Biochemist: The target is a putative conserved secreted protein from Synechococcus sp. NOUM97013: MRNQGIDSSKELINIGSQRKDSMKRIFLLCSLIALGSSPALARPWVYLTSFSYGGTGEQCLGAARSALANAGFTREEYTSRFDNQKGGLVEALLTNAPVRAKIECDPKLGITSLAVSGLNNDLTYEKYMELFKAEW

The starting nanobody, numbered sequentially along its chain, is: QVQLVESGGGLVQAGGSLRLSCAASGSISNFILMGWYRQAPGKQRELVAAIFTPDGIHYADSVKGRFTISRDNAKNTVYLQMNSLKPGDTAVYYCNLFVQRGGKYHDYWGQGTQVTVSS

Computed backbone of the complex, before any changes:
């Protein structure tokens, strides 16, 4: 290993050539590392469950809209009703984070289906639990 | 009515391992969420790990990579494998079950099992 600082003796003559080669190798290694590394893929987290609700499909949709609003899902709100208008789907994005919720109210089965997806595991889980613990 | 019974707690030296078990009994339609919480003296109860229907798992950051939650569906039992234990893992560990029925969620808790990690 080369000494720095104190003892700059007779090996300095070859340093110029080795530094030039070292700079080329460092530059090539940096280029190869940059070209060889793949961009990190986003890893979405998803929480999905289904459970019974207590009232009508219309009451379930109302509960879904309220639960989403109370949990802070206020962007890109969308509601789609089934043809009989007794149930449907509600979805929205969390206001300040990449978290999406979708809720389906099935009036034939009396079942709420809840899906929450996001890029942060803890936040996605927290919001899933807030929606799960709502009044349905 | 559901009853949860924890087992497997005890005293262990730092770096050691324990396996907690939680068996559910009684009448339940579906397991939706089962998990482990812990409470150290003077602290609030905190989530450790949870397992969801159909296949979701969540770990607290403080235990990630050291603890593993698993489920045996035939036995209605959830396990917590605790490796590389630290004195900071000392707590009462509670098994927990959340179920939604008829528009209301219900939570069931075990009695707790003591885990003590000595240095």

Structural biologist: Every structure and binding outcome here is a prediction, with no affinity measurement behind it.

Biochemist: What does L33F/G102Q do?

Structural biologist: Leu33 in CDR1 packs against the target's Met129, and the CDR3 backbone at Gly102 hydrogen-bonds to the target's Ser52. The variant is expected to be a weaker binder. It has no reliable docking position, so I can only suggest that one or both larger side chains fit poorly. The starting design remains our reference.

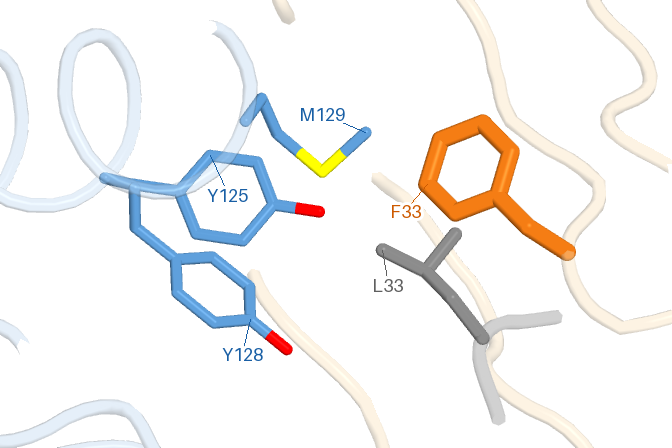
L33F is shown near the target's Tyr125, Tyr128 and Met129, with the old side chain gray, the new one orange and target residues blue. In every panel, a dashed line is a polar contact in that particular model; the text counts only contacts that most of the models share.

Biochemist: And T53S/G103S?

Structural biologist: Thr53 in CDR2 grazes the target's Leu48 and Thr49, while Gly103 forms backbone hydrogen bonds with its Ser52 and Trp136. Predicted affinity is lower. No dependable pose emerges, and I can't assign the loss to either serine.

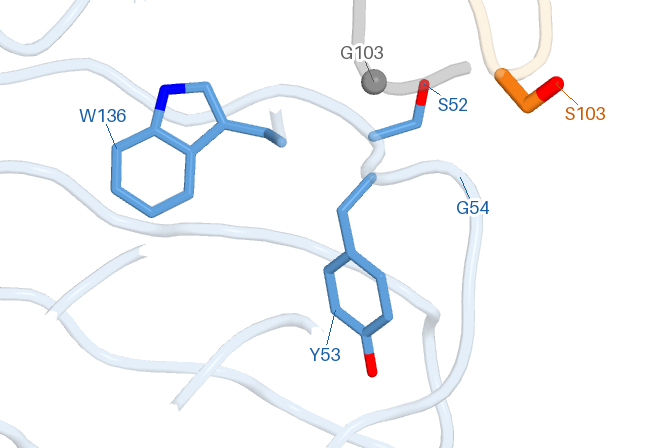
G103S is laid onto the earlier design's pose beside the target's Ser52, Tyr53, Gly54 and Trp136.

Biochemist: How about Y59F/V99A?

Structural biologist: Tyr59 in CDR2 only brushes the target's Asp122, and Val99 in CDR3 its Phe132. This is expected to be a weaker binder. Its placement is uncertain, and such light contacts don't explain the loss.

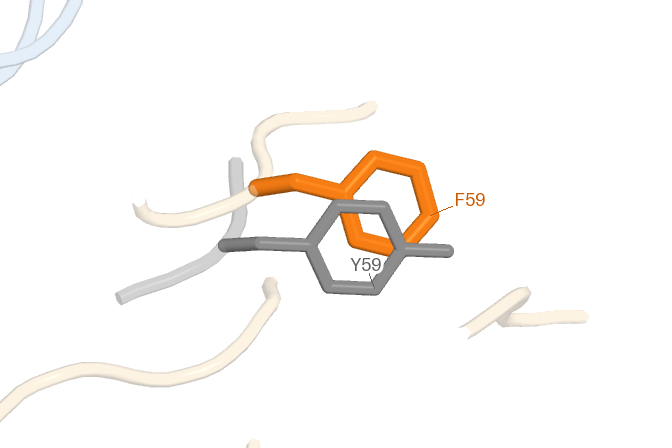
Y59F is shown, with no target residue close enough to draw.

Biochemist: What happens with I57L/H58V in CDR2?

Structural biologist: Ile57 skims the target's Tyr47, and His58 lies against its Asn121, Asp122 and Tyr125. Predicted affinity falls. The complex is unresolved, but valine may be too short and nonpolar for that partly polar patch.

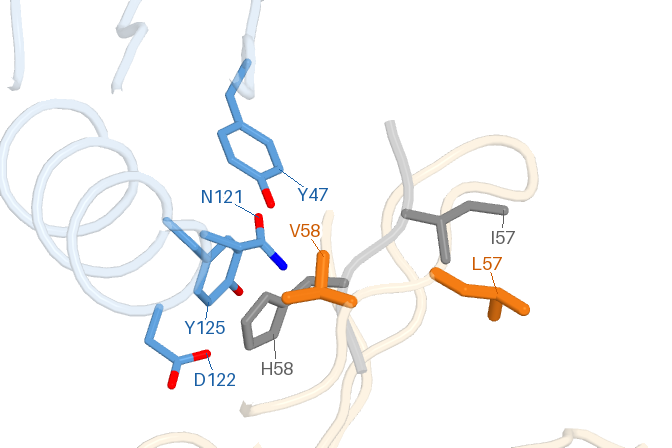
H58V and I57L are shown with the target's Tyr47, Asn121, Asp122 and Tyr125.

Biochemist: What about F31T/L33I in CDR1?

Structural biologist: Phe31 has no consistent target contact, and Leu33 rests on the target's Met129. The variant is expected to be a stronger binder and becomes the reference. Ile33 spans the target's Tyr128, Met129 and Phe132, while Thr31 makes no lasting contact. The binder's Ala50 gains packing on target Tyr125, though Gly102 loses its hydrogen bond. Isoleucine's branched shape may suit this hydrophobic helix face, but the threonine could contribute too.

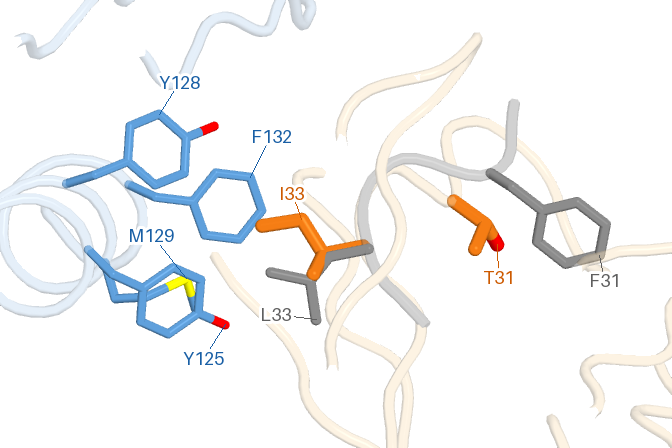
L33I and F31T are shown with the target's Tyr125, Tyr128, Met129 and Phe132.

Biochemist: What does H58Y do on that background?

Structural biologist: His58 now hydrogen-bonds to the target's Tyr47 and Asn121, and packs against both, plus Asp122 and Tyr125. Predicted affinity is about the same, so the reference stands. Tyr58 hydrogen-bonds to Asp122 instead, but the binder's Ala50 and Phe52 lose target Tyr125, and its Phe98 loses target Phe132. Gains and losses may cancel.

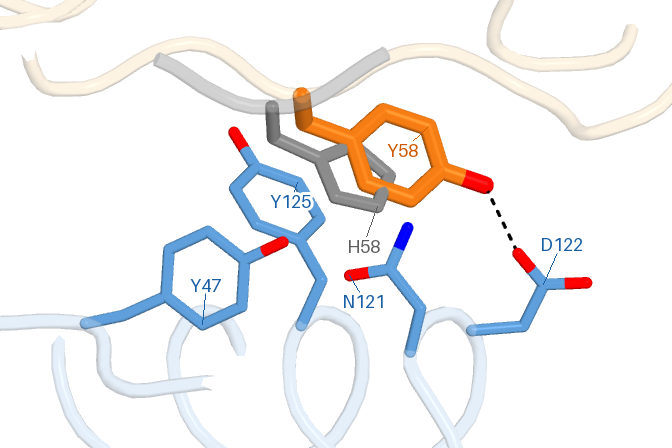
H58Y is shown with the target's Tyr47, Asn121, Asp122 and Tyr125.

Biochemist: And combined as H58Y/F98V/G103S?

Structural biologist: His58 starts with those same contacts. In CDR3, Phe98 packs on the target's Met129, Phe132 and Lys133, and Gly103 bonds to its Trp136 backbone. Predicted affinity hardly moves, and we keep the reference.

Tyr58 again bonds to target Asp122, Val98 gives up Met129, and Ser103 only grazes Glu135 and Trp136. In apparent compensation, the binder's Gly102 takes over the Trp136 bond, its Thr31 meets Phe132, and its Asp107 forms a salt bridge with Lys133. Serine at 103 thus seems tolerable here.

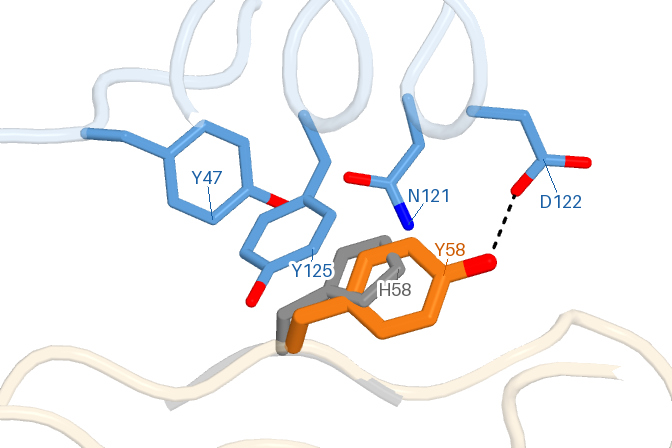
H58Y from this combination is shown with the target's Tyr47, Asn121, Asp122 and Tyr125.

Biochemist: How does F52D/I57V/F98V fare?

Structural biologist: The binder's Phe52 packs on the target's Tyr47, Thr49, Tyr125 and Tyr128. Ile57 skims Tyr47, and Phe98 covers Met129, Phe132 and Lys133. Predicted affinity is higher, making this the reference.

Asp52 trades ring packing for a hydrogen bond to target Tyr128, whose hydroxyl suits a carboxylate. Val57 and Val98 keep their predecessors' partners. Binder Thr31 again reaches Phe132, and Asp107 pairs with Lys133. Both variants with Val98 gain these contacts, so the smaller side chain may make room, although no single substitution can take the credit.

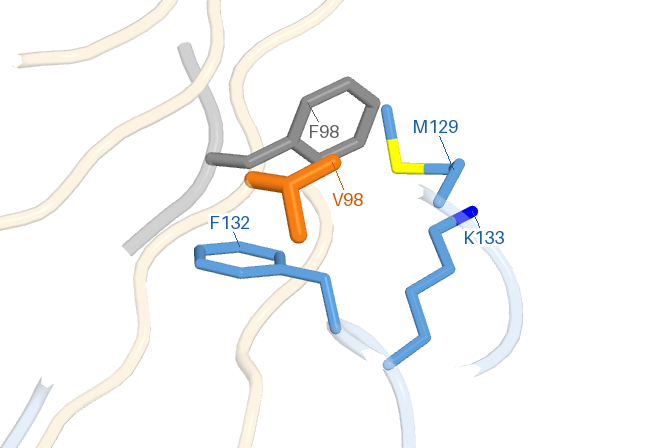
F98V is shown with the target's Met129, Phe132 and Lys133.

Biochemist: What of I33M/H58R?

Structural biologist: Ile33 sits on the target's Tyr128, Met129 and Phe132. His58 packs on its Tyr125 and hydrogen-bonds to its Tyr47, Asn121 and Asp122. This is expected to be a much weaker binder. Met33 keeps the same partners, and Arg58 forms a salt bridge with Asp122 but loses Tyr47 and Asn121. The charge pair may not repay those losses, or the cost of ordering two flexible side chains.

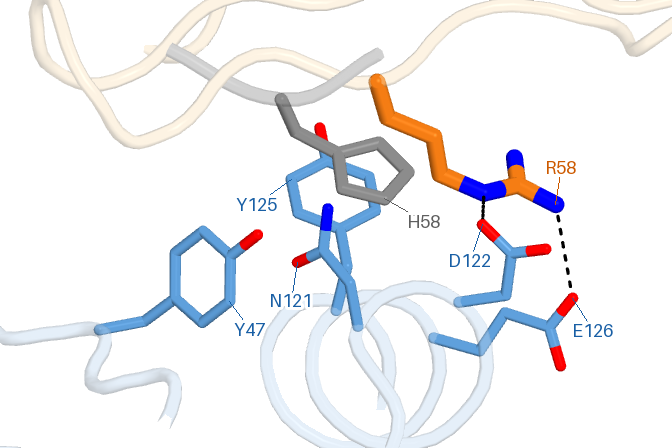
H58R is shown with the target's Tyr47, Asn121, Asp122, Tyr125 and Glu126.

Biochemist: And H58Y alone on the current reference?

Structural biologist: His58 has the hydrogen bonds I just described and packs on all four target neighbours. Predicted affinity rises, and Tyr58 is carried forward. It packs on the target's Asn121 and Tyr125 and hydrogen-bonds to Asp122, plausibly a good use of both ring and hydroxyl. The same substitution is neutral on the earlier background, so its value appears to depend on the changes at 52, 57 or 98.

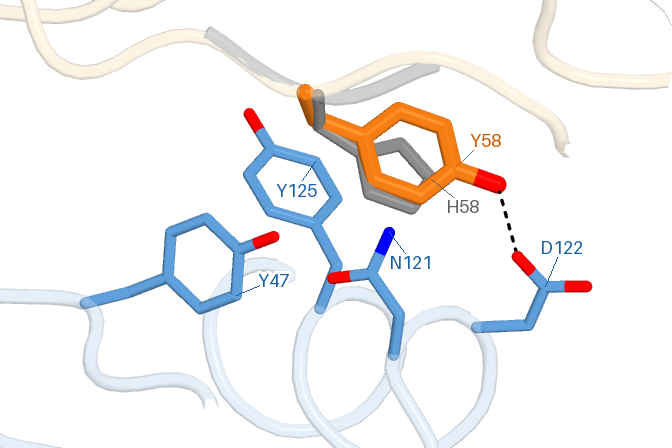
H58Y is shown on this background with the target's Tyr47, Asn121, Asp122 and Tyr125.

Biochemist: What does T53H/Y58I give?

Structural biologist: Thr53's backbone now hydrogen-bonds to the target's Thr49, and Tyr58 engages its Asn121, Asp122 and Tyr125. Predicted affinity is far lower. His53 merely brushes the target's Leu48 and Thr49, while Ile58 retains the packing but cannot bond to Asp122. Losing hydrogen bonds at both sites is a likely cause.

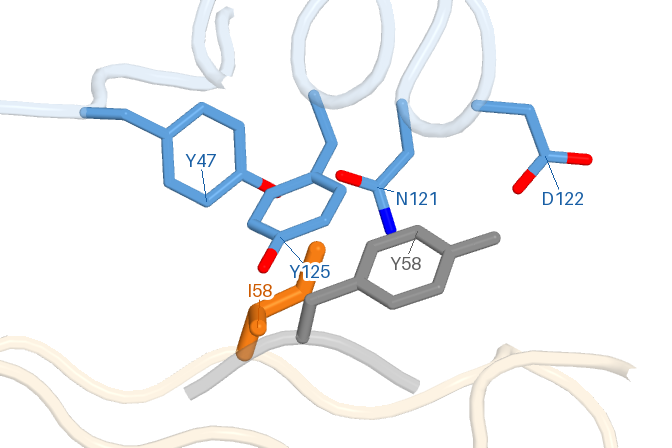
Y58I is shown with the target's Tyr47, Asn121, Asp122 and Tyr125.

Biochemist: And K104Y/Y105Q in CDR3?

Structural biologist: Lys104 lightly touches the target's Glu135, and Tyr105 lies along its Lys133. The variant is expected to be a far weaker binder. It yields no trustworthy pose. Perhaps it misses the ring against that lysine's hydrocarbon stem, or the positive charge near the glutamate.

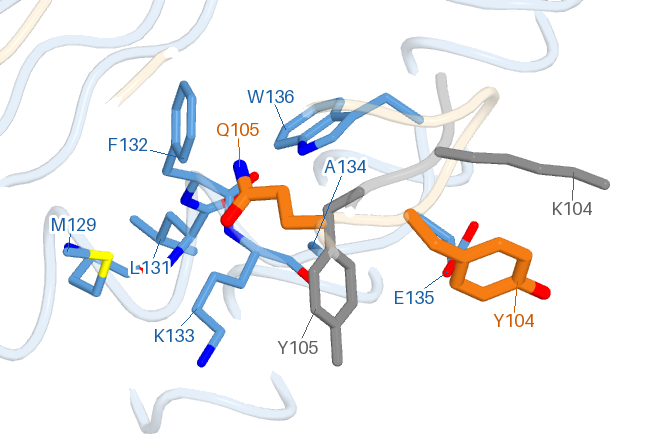
Y105Q and K104Y are laid onto the earlier design's pose near the target's Phe132, Lys133, Glu135 and Trp136.

Biochemist: How about Y58R/Q100D?

Structural biologist: Tyr58 bonds to the target's Asp122 and packs on its Asn121 and Tyr125. Gln100 in CDR3 packs on the target's Phe51 and Phe132 and hydrogen-bonds to the backbone of Phe132 and Ala134. Predicted affinity drops sharply. No convincing complex forms. Aspartate is shorter and cannot donate hydrogen bonds as the amide does, though arginine may share the blame.

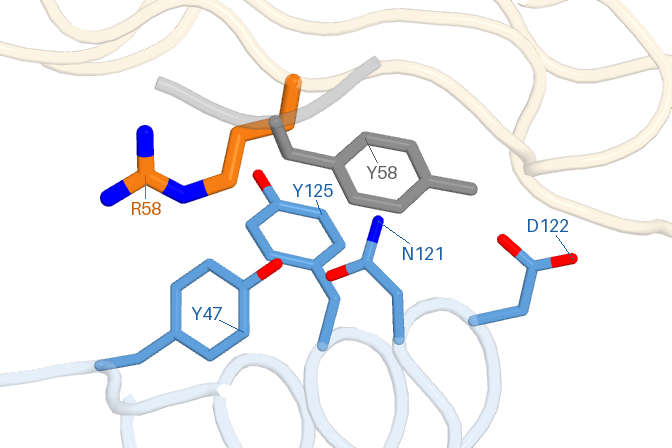
Y58R is shown with the target's Tyr47, Asn121, Asp122 and Tyr125.

Biochemist: And Y58F/Q100E, which stays closer in shape?

Structural biologist: Tyr58 and Gln100 start from the same contacts, including their hydrogen bonds. This is expected to be a much weaker binder, again without a reliable pose. Phenylalanine lacks the hydroxyl, and glutamate would put a charge beside aromatic rings and backbone carbonyls. Shape alone seems insufficient at one or both positions.

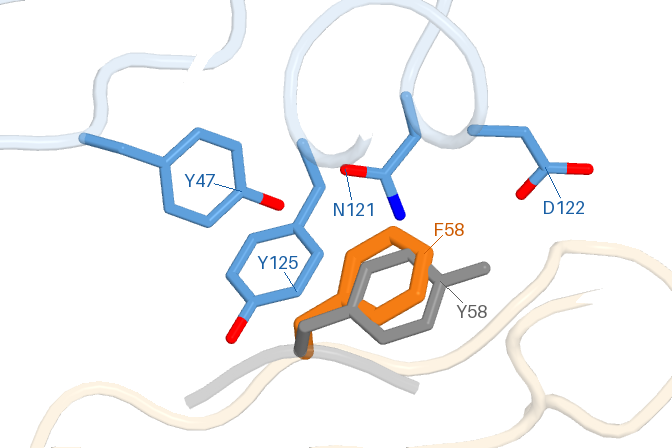
Y58F is shown with the target's Tyr47, Asn121, Asp122 and Tyr125.

Biochemist: What comes of I32T/D55G?

Structural biologist: Neither Ile32 in CDR1 nor Asp55 in CDR2 has a persistent target contact in the reference. Predicted affinity is higher, and both substitutions are kept. Thr32 grazes the target's Phe132, Gly55 makes no steady contact, and the binder's Pro54 now packs on target Thr49. Glycine may let the CDR2 turn settle closer, but the pair doesn't isolate that effect.

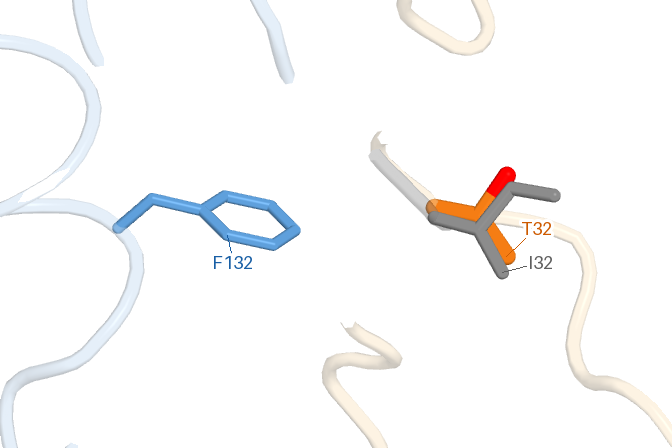
I32T is shown with the target's Phe132.

Biochemist: What about I33P/P54T?

Structural biologist: Ile33 covers the target's Tyr128, Met129 and Phe132, and Pro54 rests on its Thr49. Predicted affinity is much lower. Pro33 only skims Tyr128, and Thr54 loses steady contact. Binder Thr31 leaves target Phe51 and Phe132, and Asp52 loses its bond to Tyr128, although Tyr58 adds packing on Asp122. Adding one proline and removing another probably distorts the loops.

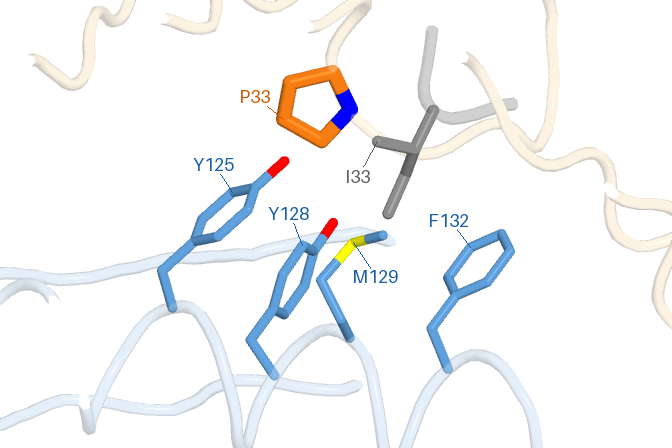
I33P is shown with the target's Tyr125, Tyr128, Met129 and Phe132.

Biochemist: And V98M?

Structural biologist: Val98 currently packs on the target's Phe132 and Lys133. Predicted affinity is essentially unchanged, so valine stays. Met98 additionally reaches target Met129, as does the binder's framework Leu47, and Tyr105 meets Phe132. However, Ile33 loses Met129 and Asp107 loses its salt bridge, so the longer side chain seems only to redistribute contacts.

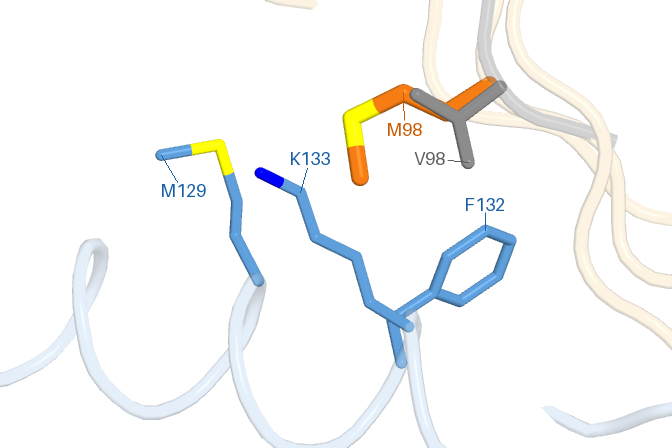
V98M is shown with the target's Met129, Phe132 and Lys133.

Biochemist: What does V57Q do?

Structural biologist: Val57 makes only glancing contact with the target's Tyr47. The variant is expected to bind about as strongly, and the reference stands. Gln57 is just as peripheral, which probably explains the tolerance.

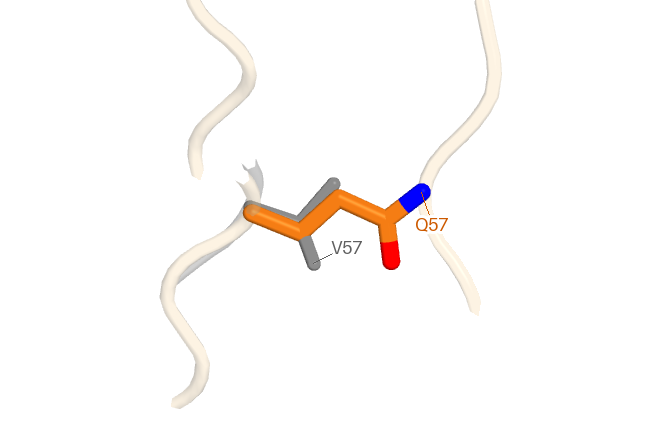
V57Q is shown, with no target residue close enough to draw.

Biochemist: Which design is best overall?

Structural biologist: The one carrying F31T/I32T/L33I/F52D/D55G/I57V/H58Y/F98V, with a confidently modelled interface and far higher predicted affinity than the start: QVQLVESGGGLVQAGGSLRLSCAASGSISNTTIMGWYRQAPGKQRELVAAIDTPGGVYYADSVKGRFTISRDNAKNTVYLQMNSLKPGDTAVYYCNLVVQRGGKYHDYWGQGTQVTVSS

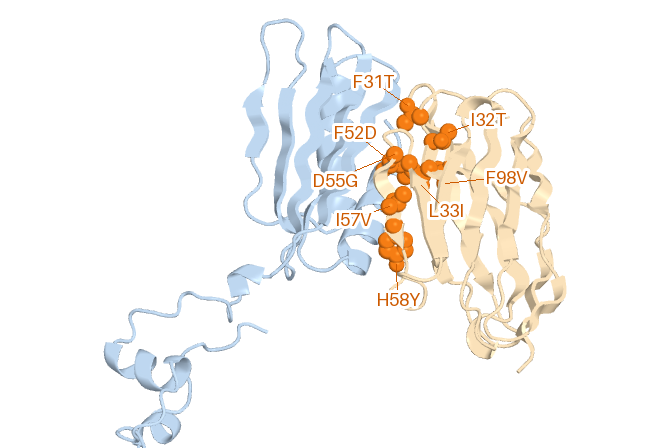
The whole final complex is shown with the target pale blue, the binder pale orange and the side chains that differ from the start as orange spheres.

Biochemist: So what does this target want from a binder?

Structural biologist: The predictions favor compact hydrophobic side chains against its helix at Tyr128, Met129 and Phe132, supplied by the binder's Ile33 and Val98. Binder Leu47, Ala50 and Tyr58 cover target Tyr125, while Thr31 and Pro54 rest on the target's strand from Thr49 to Phe51.

Around that packing, they favor well-placed polar groups. The binder's Tyr58 hydroxyl meets target Asp122, its Asp52 meets Tyr128, and its neutral Gln100 amide meets the backbone of Phe132 and Ala134. Binder Tyr105 and Asp107 hold target Lys133, and the backbone at Gly102 and Gly103 bonds to target Ser52 and Trp136.

They disfavor variants with phenylalanine, methionine or proline at binder position 33, arginine or a purely hydrophobic residue at 58, an acid at 100, or Lys104 and Tyr105 replaced together. Those warnings all come from paired substitutions, so individual blame is uncertain. Position 57 appears permissive, and 98 accepts more than one hydrophobic shape.